# A helical minibinder against a Nonomuraea protein

The surface this binder covers is made of short strands, the loops beside them and a little helix. It belongs to a putative restriction endonuclease domain-containing protein from Nonomuraea, and the sequence shown may be just one domain. The binder is an 84-residue helical miniprotein. Every structure and binding effect described here is computed, not measured.

Target sequence: MLTPPDCSRWGDELLSSGVIMAAEVVSPTSTLADRVTKPRLYALGRVPVYLLIDPIAEPPAVTVYSNIQDGKYCTTTSVALGKRIHLPSPIDFELDTSMIRV

Starting binder: GKINVNNILKFLEKISKRIMEIYIEKRKKVKKNKEARKEIYKKFLKVLIEFMTIVLDLAKTEEEKKEVKKESKKFLKKLIKKYK

Here is the predicted structure of the unmutated complex.
Amino acid sequence: MLTPPDCSRWGDELLSSGVIMAAEVVSPTSTLADRVTKPRLYALGRVPVYLLIDPIAEPPAVTVYSNIQDGKYCTTTSVALGKRIHLPSPIDFELDTSMIRV
Amino acid sequence: GKINVNNILKFLEKISKRIMEIYIEKRKKVKKNKEARKEIYKKFLKVLIEFMTIVLDLAKTEEEKKEVKKESKKFLKKLIKKYK
Repeated sequence: MLTPPDCSRWGDELLSSGVIMAAEVVSPTSTLADRVTKPRLYALGRVPVYLLIDPIAEPPAVTVYSNIQDGKYCTTTSVALGKRIHLPSPIDFELDTSMIRV
Repeated sequence: GKINVNNILKFLEKISKRIMEIYIEKRKKVKKNKEARKEIYKKFLKVLIEFMTIVLDLAKTEEEKKEVKKESKKFLKKLIKKYK
């Protein structure tokens, strides 16, 4: 009958659509955080695009997380580090990673 | 080395310019709302600062980190001033 509790309003204000992307570089001490924890937190924060540069993956990779549904990224796209990768809407940009260290 | 630093800075340059283009477009959509314009500006600055942190993490040595930090700050200050 009544609208959802005030907690959802606080979440909406904290999750403003003005934050258009986040990005991280994986290091040996941040693998769990960057690969698992942060994608979860960024999706809950309604950050539409998360770019993960993972030079220590096997093989080294660049991953883009997008398409948030129910607080989760539902699309992941990975390319070998050094290749081009598309950053989807709202960025809509072809990112060339060949200029980053191999 | 200097080549790695230049590559890192070029990466920052390309993504930052795209982020600023998006900022300009979003600012137009809220041009009559002073508070919304301030909030969008703050959020885009936060994204640019995040990318400065990213390019620092791409640097391998402390010498590279120092150079990347110095040059990225210069670049971002100029970019923000141009489009404010």

Each variant carries one or more swaps in the binder and is compared with the parent sequence, meaning the best design up to that point.

## Near target G18, I20 and I91

The starting binder has no reliable placement on the target, so its helix 1 residues R18 and K26 have no known partners. What does R18F/K26N do?

Prediction: The variant is predicted to bind worse, and the starting sequence remains the parent. Both swaps remove a positive charge, but with neither design reliably placed, no contact explains the difference.

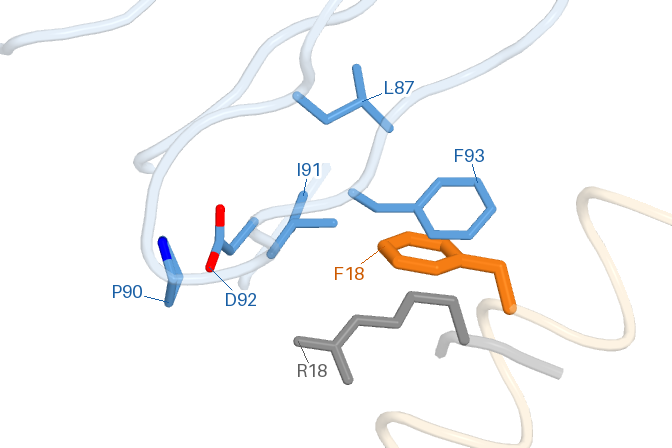
Binder R18F near target P90, I91 and F93, with the old side chain gray, the new one orange and target residues blue. Each close-up shows one of several predicted models, with close polar atoms joined by dashes; the text follows the consensus of the predictions, so the two can differ.

Binder K43, in helix 2, likewise has no defined contacts. How does K43Q compare?

Prediction: Predicted binding is greatly improved, and K43Q is carried forward. The binder now has a defined position, with Q43 resting against target G18 and hydrogen-bonding to its backbone. A neutral amide may suit this spot better than a charged amine, though this contact may not explain the whole change.

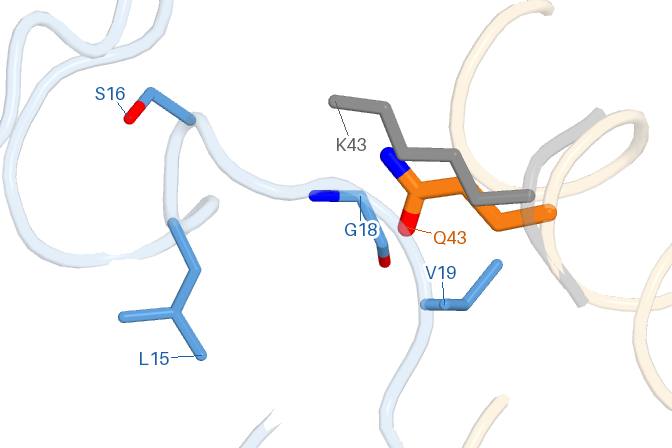
Binder K43Q beside target S16, G18 and V19.

One turn along helix 2, binder V47 lies against target V19. What follows from V47A?

Prediction: The swap is expected to reduce affinity sharply and is dropped. The binder no longer settles in a reliable position, probably because alanine is too short to maintain the nonpolar contact.

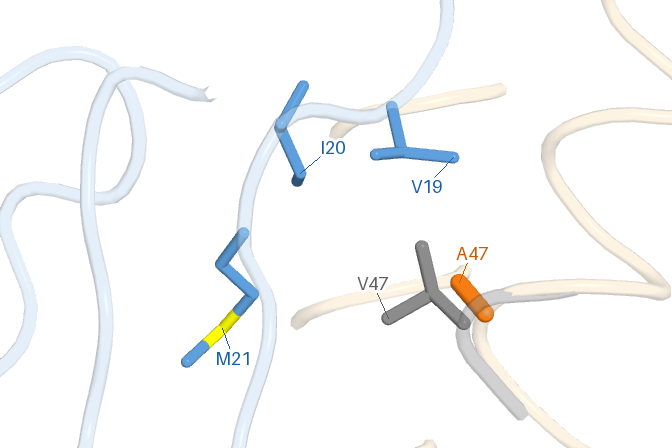
Binder V47A, overlaid on the parent's pose, with target V19, I20 and M21.

Binder Y23, in helix 1, leans on target I20 and hydrogen-bonds to its backbone. How does Y23F fare?

Prediction: This variant is predicted to bind far worse, and its placement becomes uncertain. Phenylalanine keeps the ring and lacks only the hydroxyl, which suggests that the hydrogen bond helps fix the binder in place. Y23 stays.

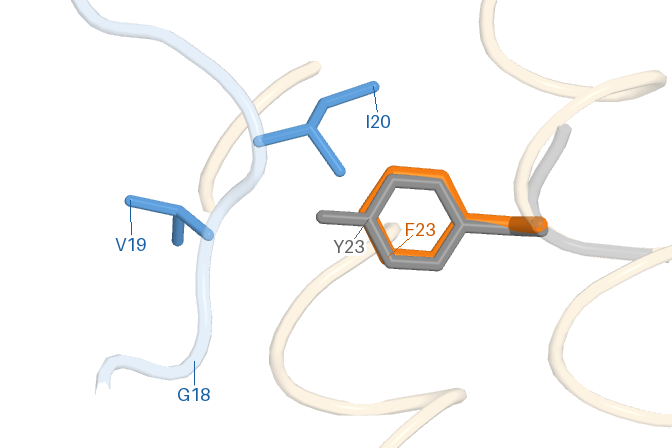
Binder Y23F, overlaid on the parent's pose, with target G18, V19 and I20.

## Along helix 1, between target M99 and I20

Near the start of helix 1, binder N7 touches target M99. What is the effect of N7L?

Prediction: Predicted binding is greatly reduced, so N7 is retained. Leucine still meets target M99 and also reaches R101, so lost contacts do not account for the result. This position may prefer a small polar side chain.

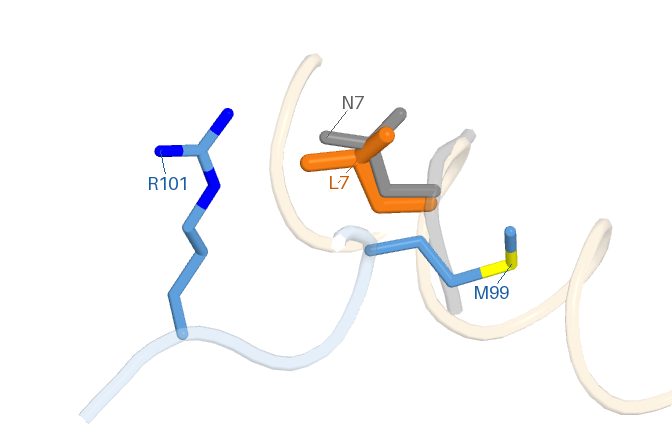
Binder N7L with target M99 and R101.

Binder R18 lies along target I91 and F93 and hydrogen-bonds to the I91 backbone. What happens with R18M?

Prediction: The variant is predicted to bind much worse and is set aside. No dependable binding position remains. Methionine is long and flexible like arginine, but it lacks the charged, hydrogen-bonding tip, which is the likely loss.

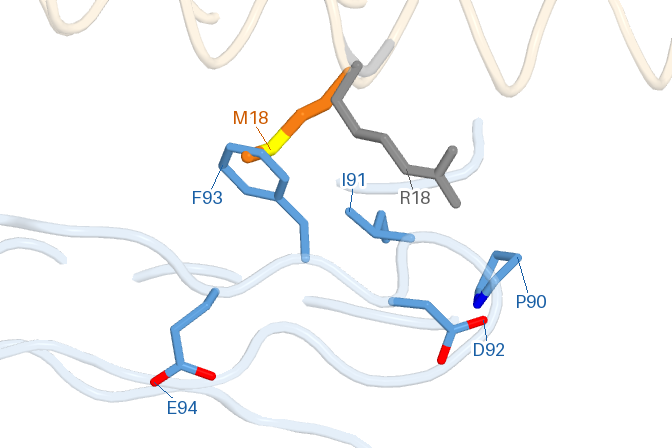
Binder R18M, overlaid on the parent's pose, with target I91, D92 and F93.

Binder N7 contacts target M99, while binder K26 only grazes target I20. How does N7F/K26R compare with the parent sequence?

Prediction: The pair is expected to reduce affinity greatly and is not kept. The binder's placement is again uncertain. The result echoes N7L, making the bulky nonpolar residue at position 7 a plausible cause, but K26R may contribute.

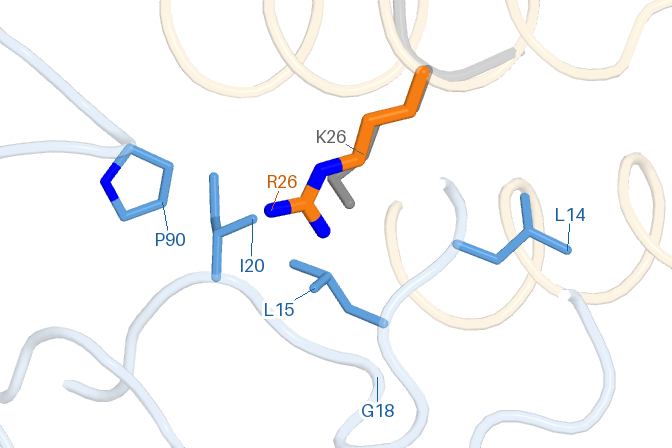
Binder K26R, overlaid on the parent's pose, with target L15, G18 and I20.

Binder F11 sits among target I53, L95, M99 and I100, and binder R18 meets target I91 and F93, bonding to the I91 backbone. What does F11A/R18L do?

Prediction: Predicted binding is strongly reduced, with no settled position, and both swaps are dropped. Leucine, like methionine, cannot make arginine's hydrogen bond. That could be enough to explain the result, so the variant says little about alanine at position 11.

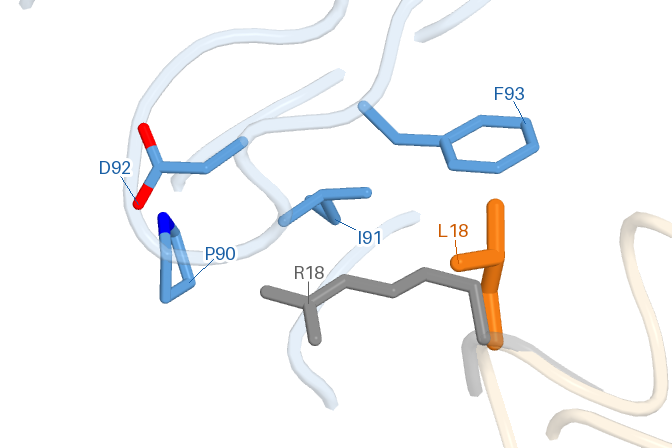
Binder R18L, overlaid on the parent's pose, with target P90, I91 and F93.

Between those positions, binder I15 rests on target F93. What comes of I15W?

Prediction: The variant is predicted to bind far worse, leaving the parent sequence as it is. The binder cannot be placed reliably. Tryptophan's large, rigid ring system probably does not fit the space that isoleucine fills.

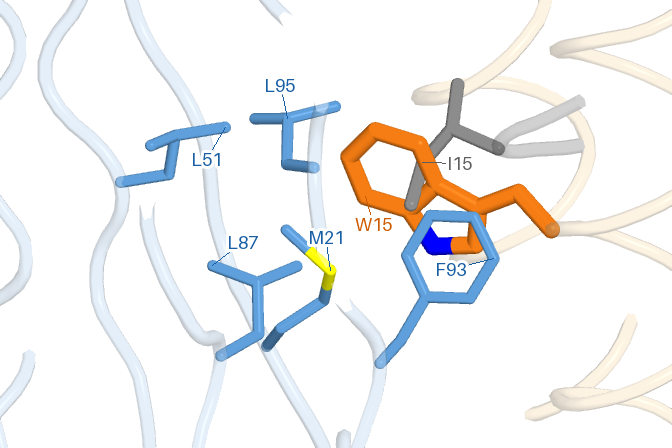
Binder I15W with target M21, L87, F93 and L95.

## Target V19 to E24 and the patch around L95

Back in helix 2, binder V47 covers target V19. How does V47S fare?

Prediction: A large reduction in affinity is expected, so valine stays. Serine makes no lasting target contact. Binder I15 moves from target F93 to L95, and the hydrogen bonds from binder Y23 and E50 to the backbones of target I20 and A23 disappear. Together with V47A, this suggests that position 47 needs enough nonpolar bulk to steady its neighbors.

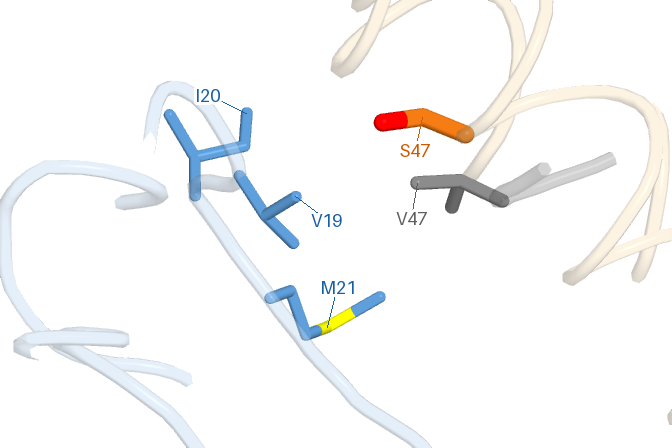
Binder V47S with target V19, I20 and M21.

The ring of binder F11 contacts target I53, L95, M99 and I100. What is the effect of F11V alone?

Prediction: Predicted binding is improved, and F11V joins K43Q in the parent sequence. Valine keeps target L95, M99 and I100 but gives up I53, and the binder shifts. Binder I3 now reaches target P55, binder I8 reaches target V25, and binder N7 hydrogen-bonds to the target M99 backbone.

The move costs the contacts of binder I15 with target F93 and binder F51 with target L51, along with binder E50's bond to target A23. A smaller side chain may let the start of helix 1 settle closer to the target.

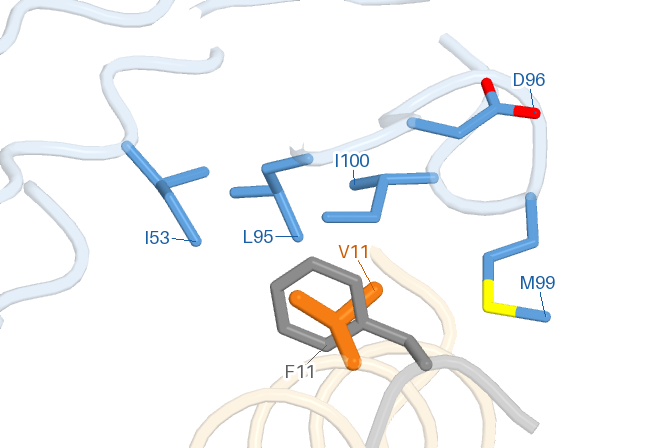
Binder F11V with target I53, L95, M99 and I100.

In this parent sequence, neither binder N6 in helix 1 nor binder E50 in helix 2 touches the target consistently. What does N6M/E50N do?

Prediction: The variant is predicted to bind better, and both swaps are carried forward. N50 lies against target A22 and hydrogen-bonds to the A23 backbone, while binder I54 gains contact with target E24. M6 still has no lasting partner. Removing a negative charge near target E24 may help, but neither swap is tested alone, so neither can take the credit.

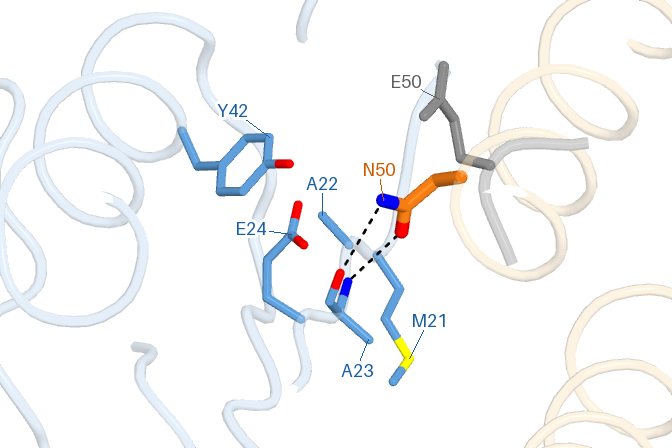
Binder E50N with target A22, A23, E24 and Y42.

Binder N50 now touches target A22 and bonds to the A23 backbone. How does N50I compare?

Prediction: Predicted binding is essentially unchanged, and N50 stays. Isoleucine keeps the contact with target A22 without the hydrogen bond. Either that bond is worth little, or nonpolar contact makes up for it.

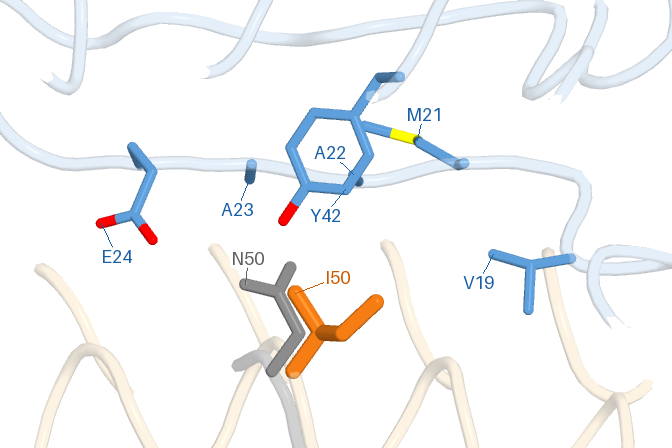
Binder N50I with target A22, A23 and Y42.

## Across the interface from target I91 to P55

Binder R18 still lies against target I91 and F93 and bonds to the I91 backbone. What follows from R18D?

Prediction: This swap is expected to reduce affinity severely and is discarded. The binder loses its defined position. Aspartate is short, cannot donate the hydrogen bond when charged, and brings a negative charge near target D92. As with methionine and leucine, the missing arginine tip is a likely cause.

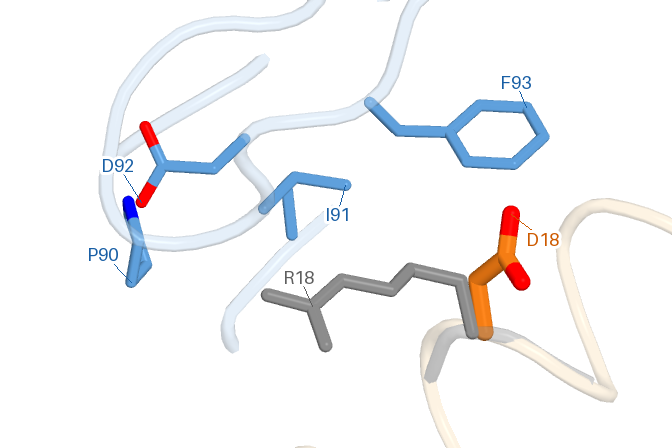
Binder R18D, overlaid on the parent's pose, with target I91, D92 and F93.

In helix 2, binder F51 covers target M21 and A23. What happens with F51W?

Prediction: The variant is predicted to bind worse, so F51 is kept. Tryptophan retains both contacts and adds target A22, which does not explain the decline. The larger ring may sit less comfortably against the strand.

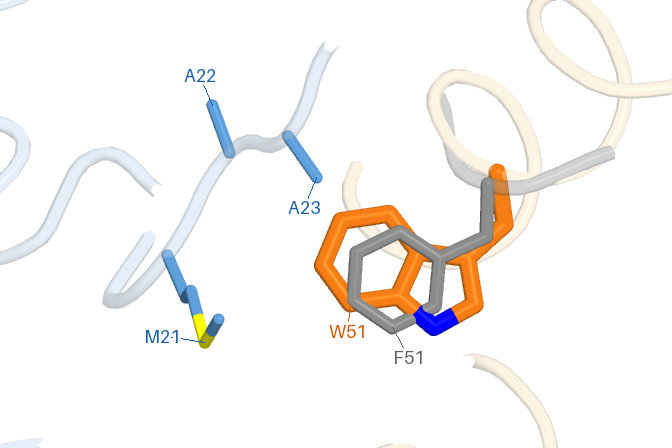
Binder F51W with target M21, A22 and A23.

One turn further, binder I54 lies across target A23, E24 and V25. How does I54F fare?

Prediction: Predicted binding is greatly reduced, and the swap is dropped. Phenylalanine keeps those partners and adds target I53. Binder K14 and I15 gain contact with target F93, and binder R18 bonds to the target P90 backbone.

However, the contacts that arrived with F11V are lost: binder I3, N7 and I8 give up target P55, the M99 backbone and V25, respectively. The ring may pry the start of helix 1 away from the target.

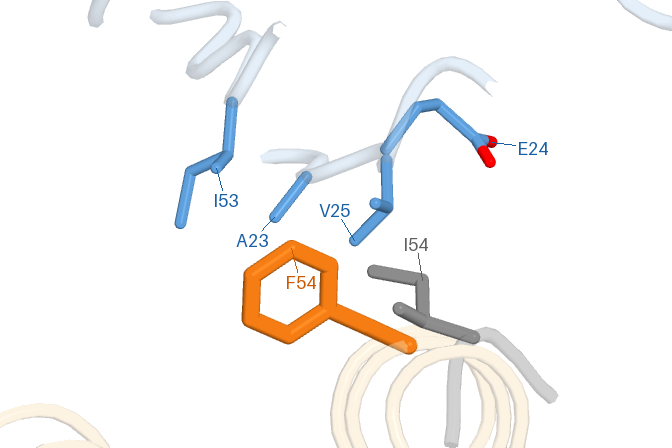
Binder I54F with target A23, E24, V25 and I53.

Binder V11 contacts target L95, M99 and I100, while binder K14 only brushes target F93 and M99. What does V11L/K14F do?

Prediction: The variant is predicted to bind about as well as the parent sequence, which stays. L11 keeps valine's partners and adds target T97, and F14 just skims target F93. Binder Q43 gains target V19, while binder K10 loses target M99. Leucine seems to fit at position 11, though the two swaps could offset each other.

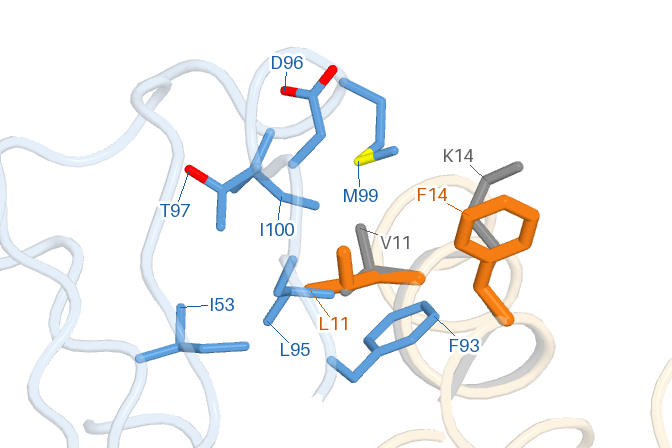
Binder V11L/K14F with target F93, L95, T97, M99 and I100.

Binder I3, in the loop before helix 1, rests on target P55. What is the effect of I3L?

Prediction: Affinity is expected to stay about the same, and I3 is retained. Leucine also meets target P55, although binder I8 loses target V25. This spot appears to accept either branched shape.

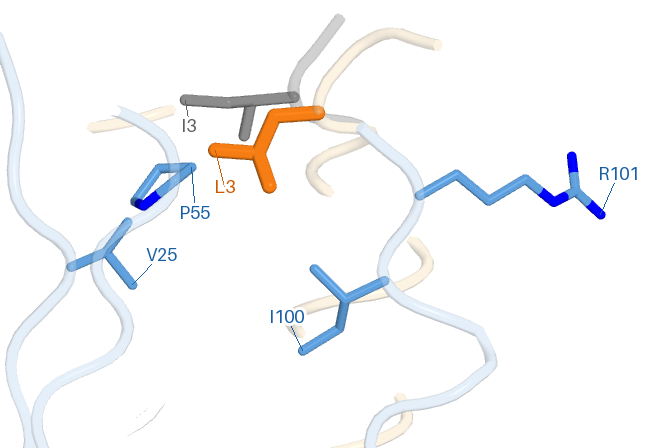
Binder I3L with target V25, P55 and I100.

## The whole interface

The best design overall is N6M/F11V/K43Q/E50N. It is predicted to bind far better than the starting sequence, and its interface is modelled with confidence.

Final binder: GKINVMNILKVLEKISKRIMEIYIEKRKKVKKNKEARKEIYKQFLKVLINFMTIVLDLAKTEEEKKEVKKESKKFLKKLIKKYK

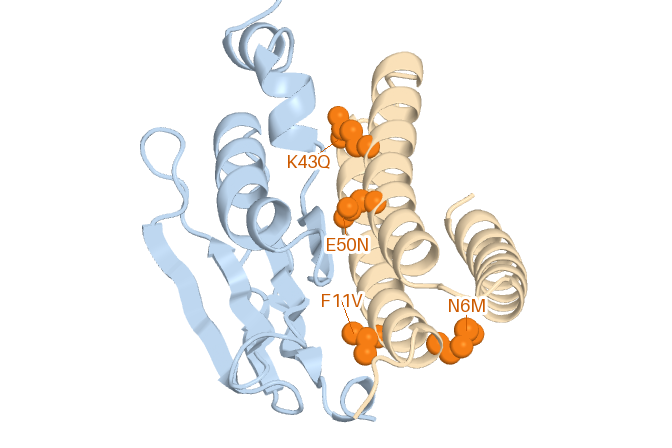
The final complex, with the target pale blue, the binder pale orange and side chains that differ from the start as orange spheres.

On this target, the predictions favor compact nonpolar side chains combined with hydrogen bonds to the target backbone. Among the binder's polar positions, they favor arginine at 18 for target I91, tyrosine at 23 for target I20 and G18, asparagine at 7 for target M99, and glutamine over lysine at 43 beside target G18. Position 50, beside target A22, accepts asparagine or isoleucine.

For the nonpolar contacts, they favor valine, or possibly leucine, at binder position 11 against target L95, M99 and I100. Binder I15 suits target M21, L87 and L95, and binder V47 suits target V19. Binder F51 and I54 cover the target strand from M21 to V25, and isoleucine or leucine serves at position 3 against target P55. Binder I8, I19, I22 and L58 also make nonpolar contacts, but are never varied.

The predictions argue against larger rings at binder positions 11, 15, 51 and 54, bulky nonpolar residues at 7, a smaller side chain at 47, and removing the hydrogen-bonding groups at 18 and 23. Touching more of the target does not by itself improve predicted binding.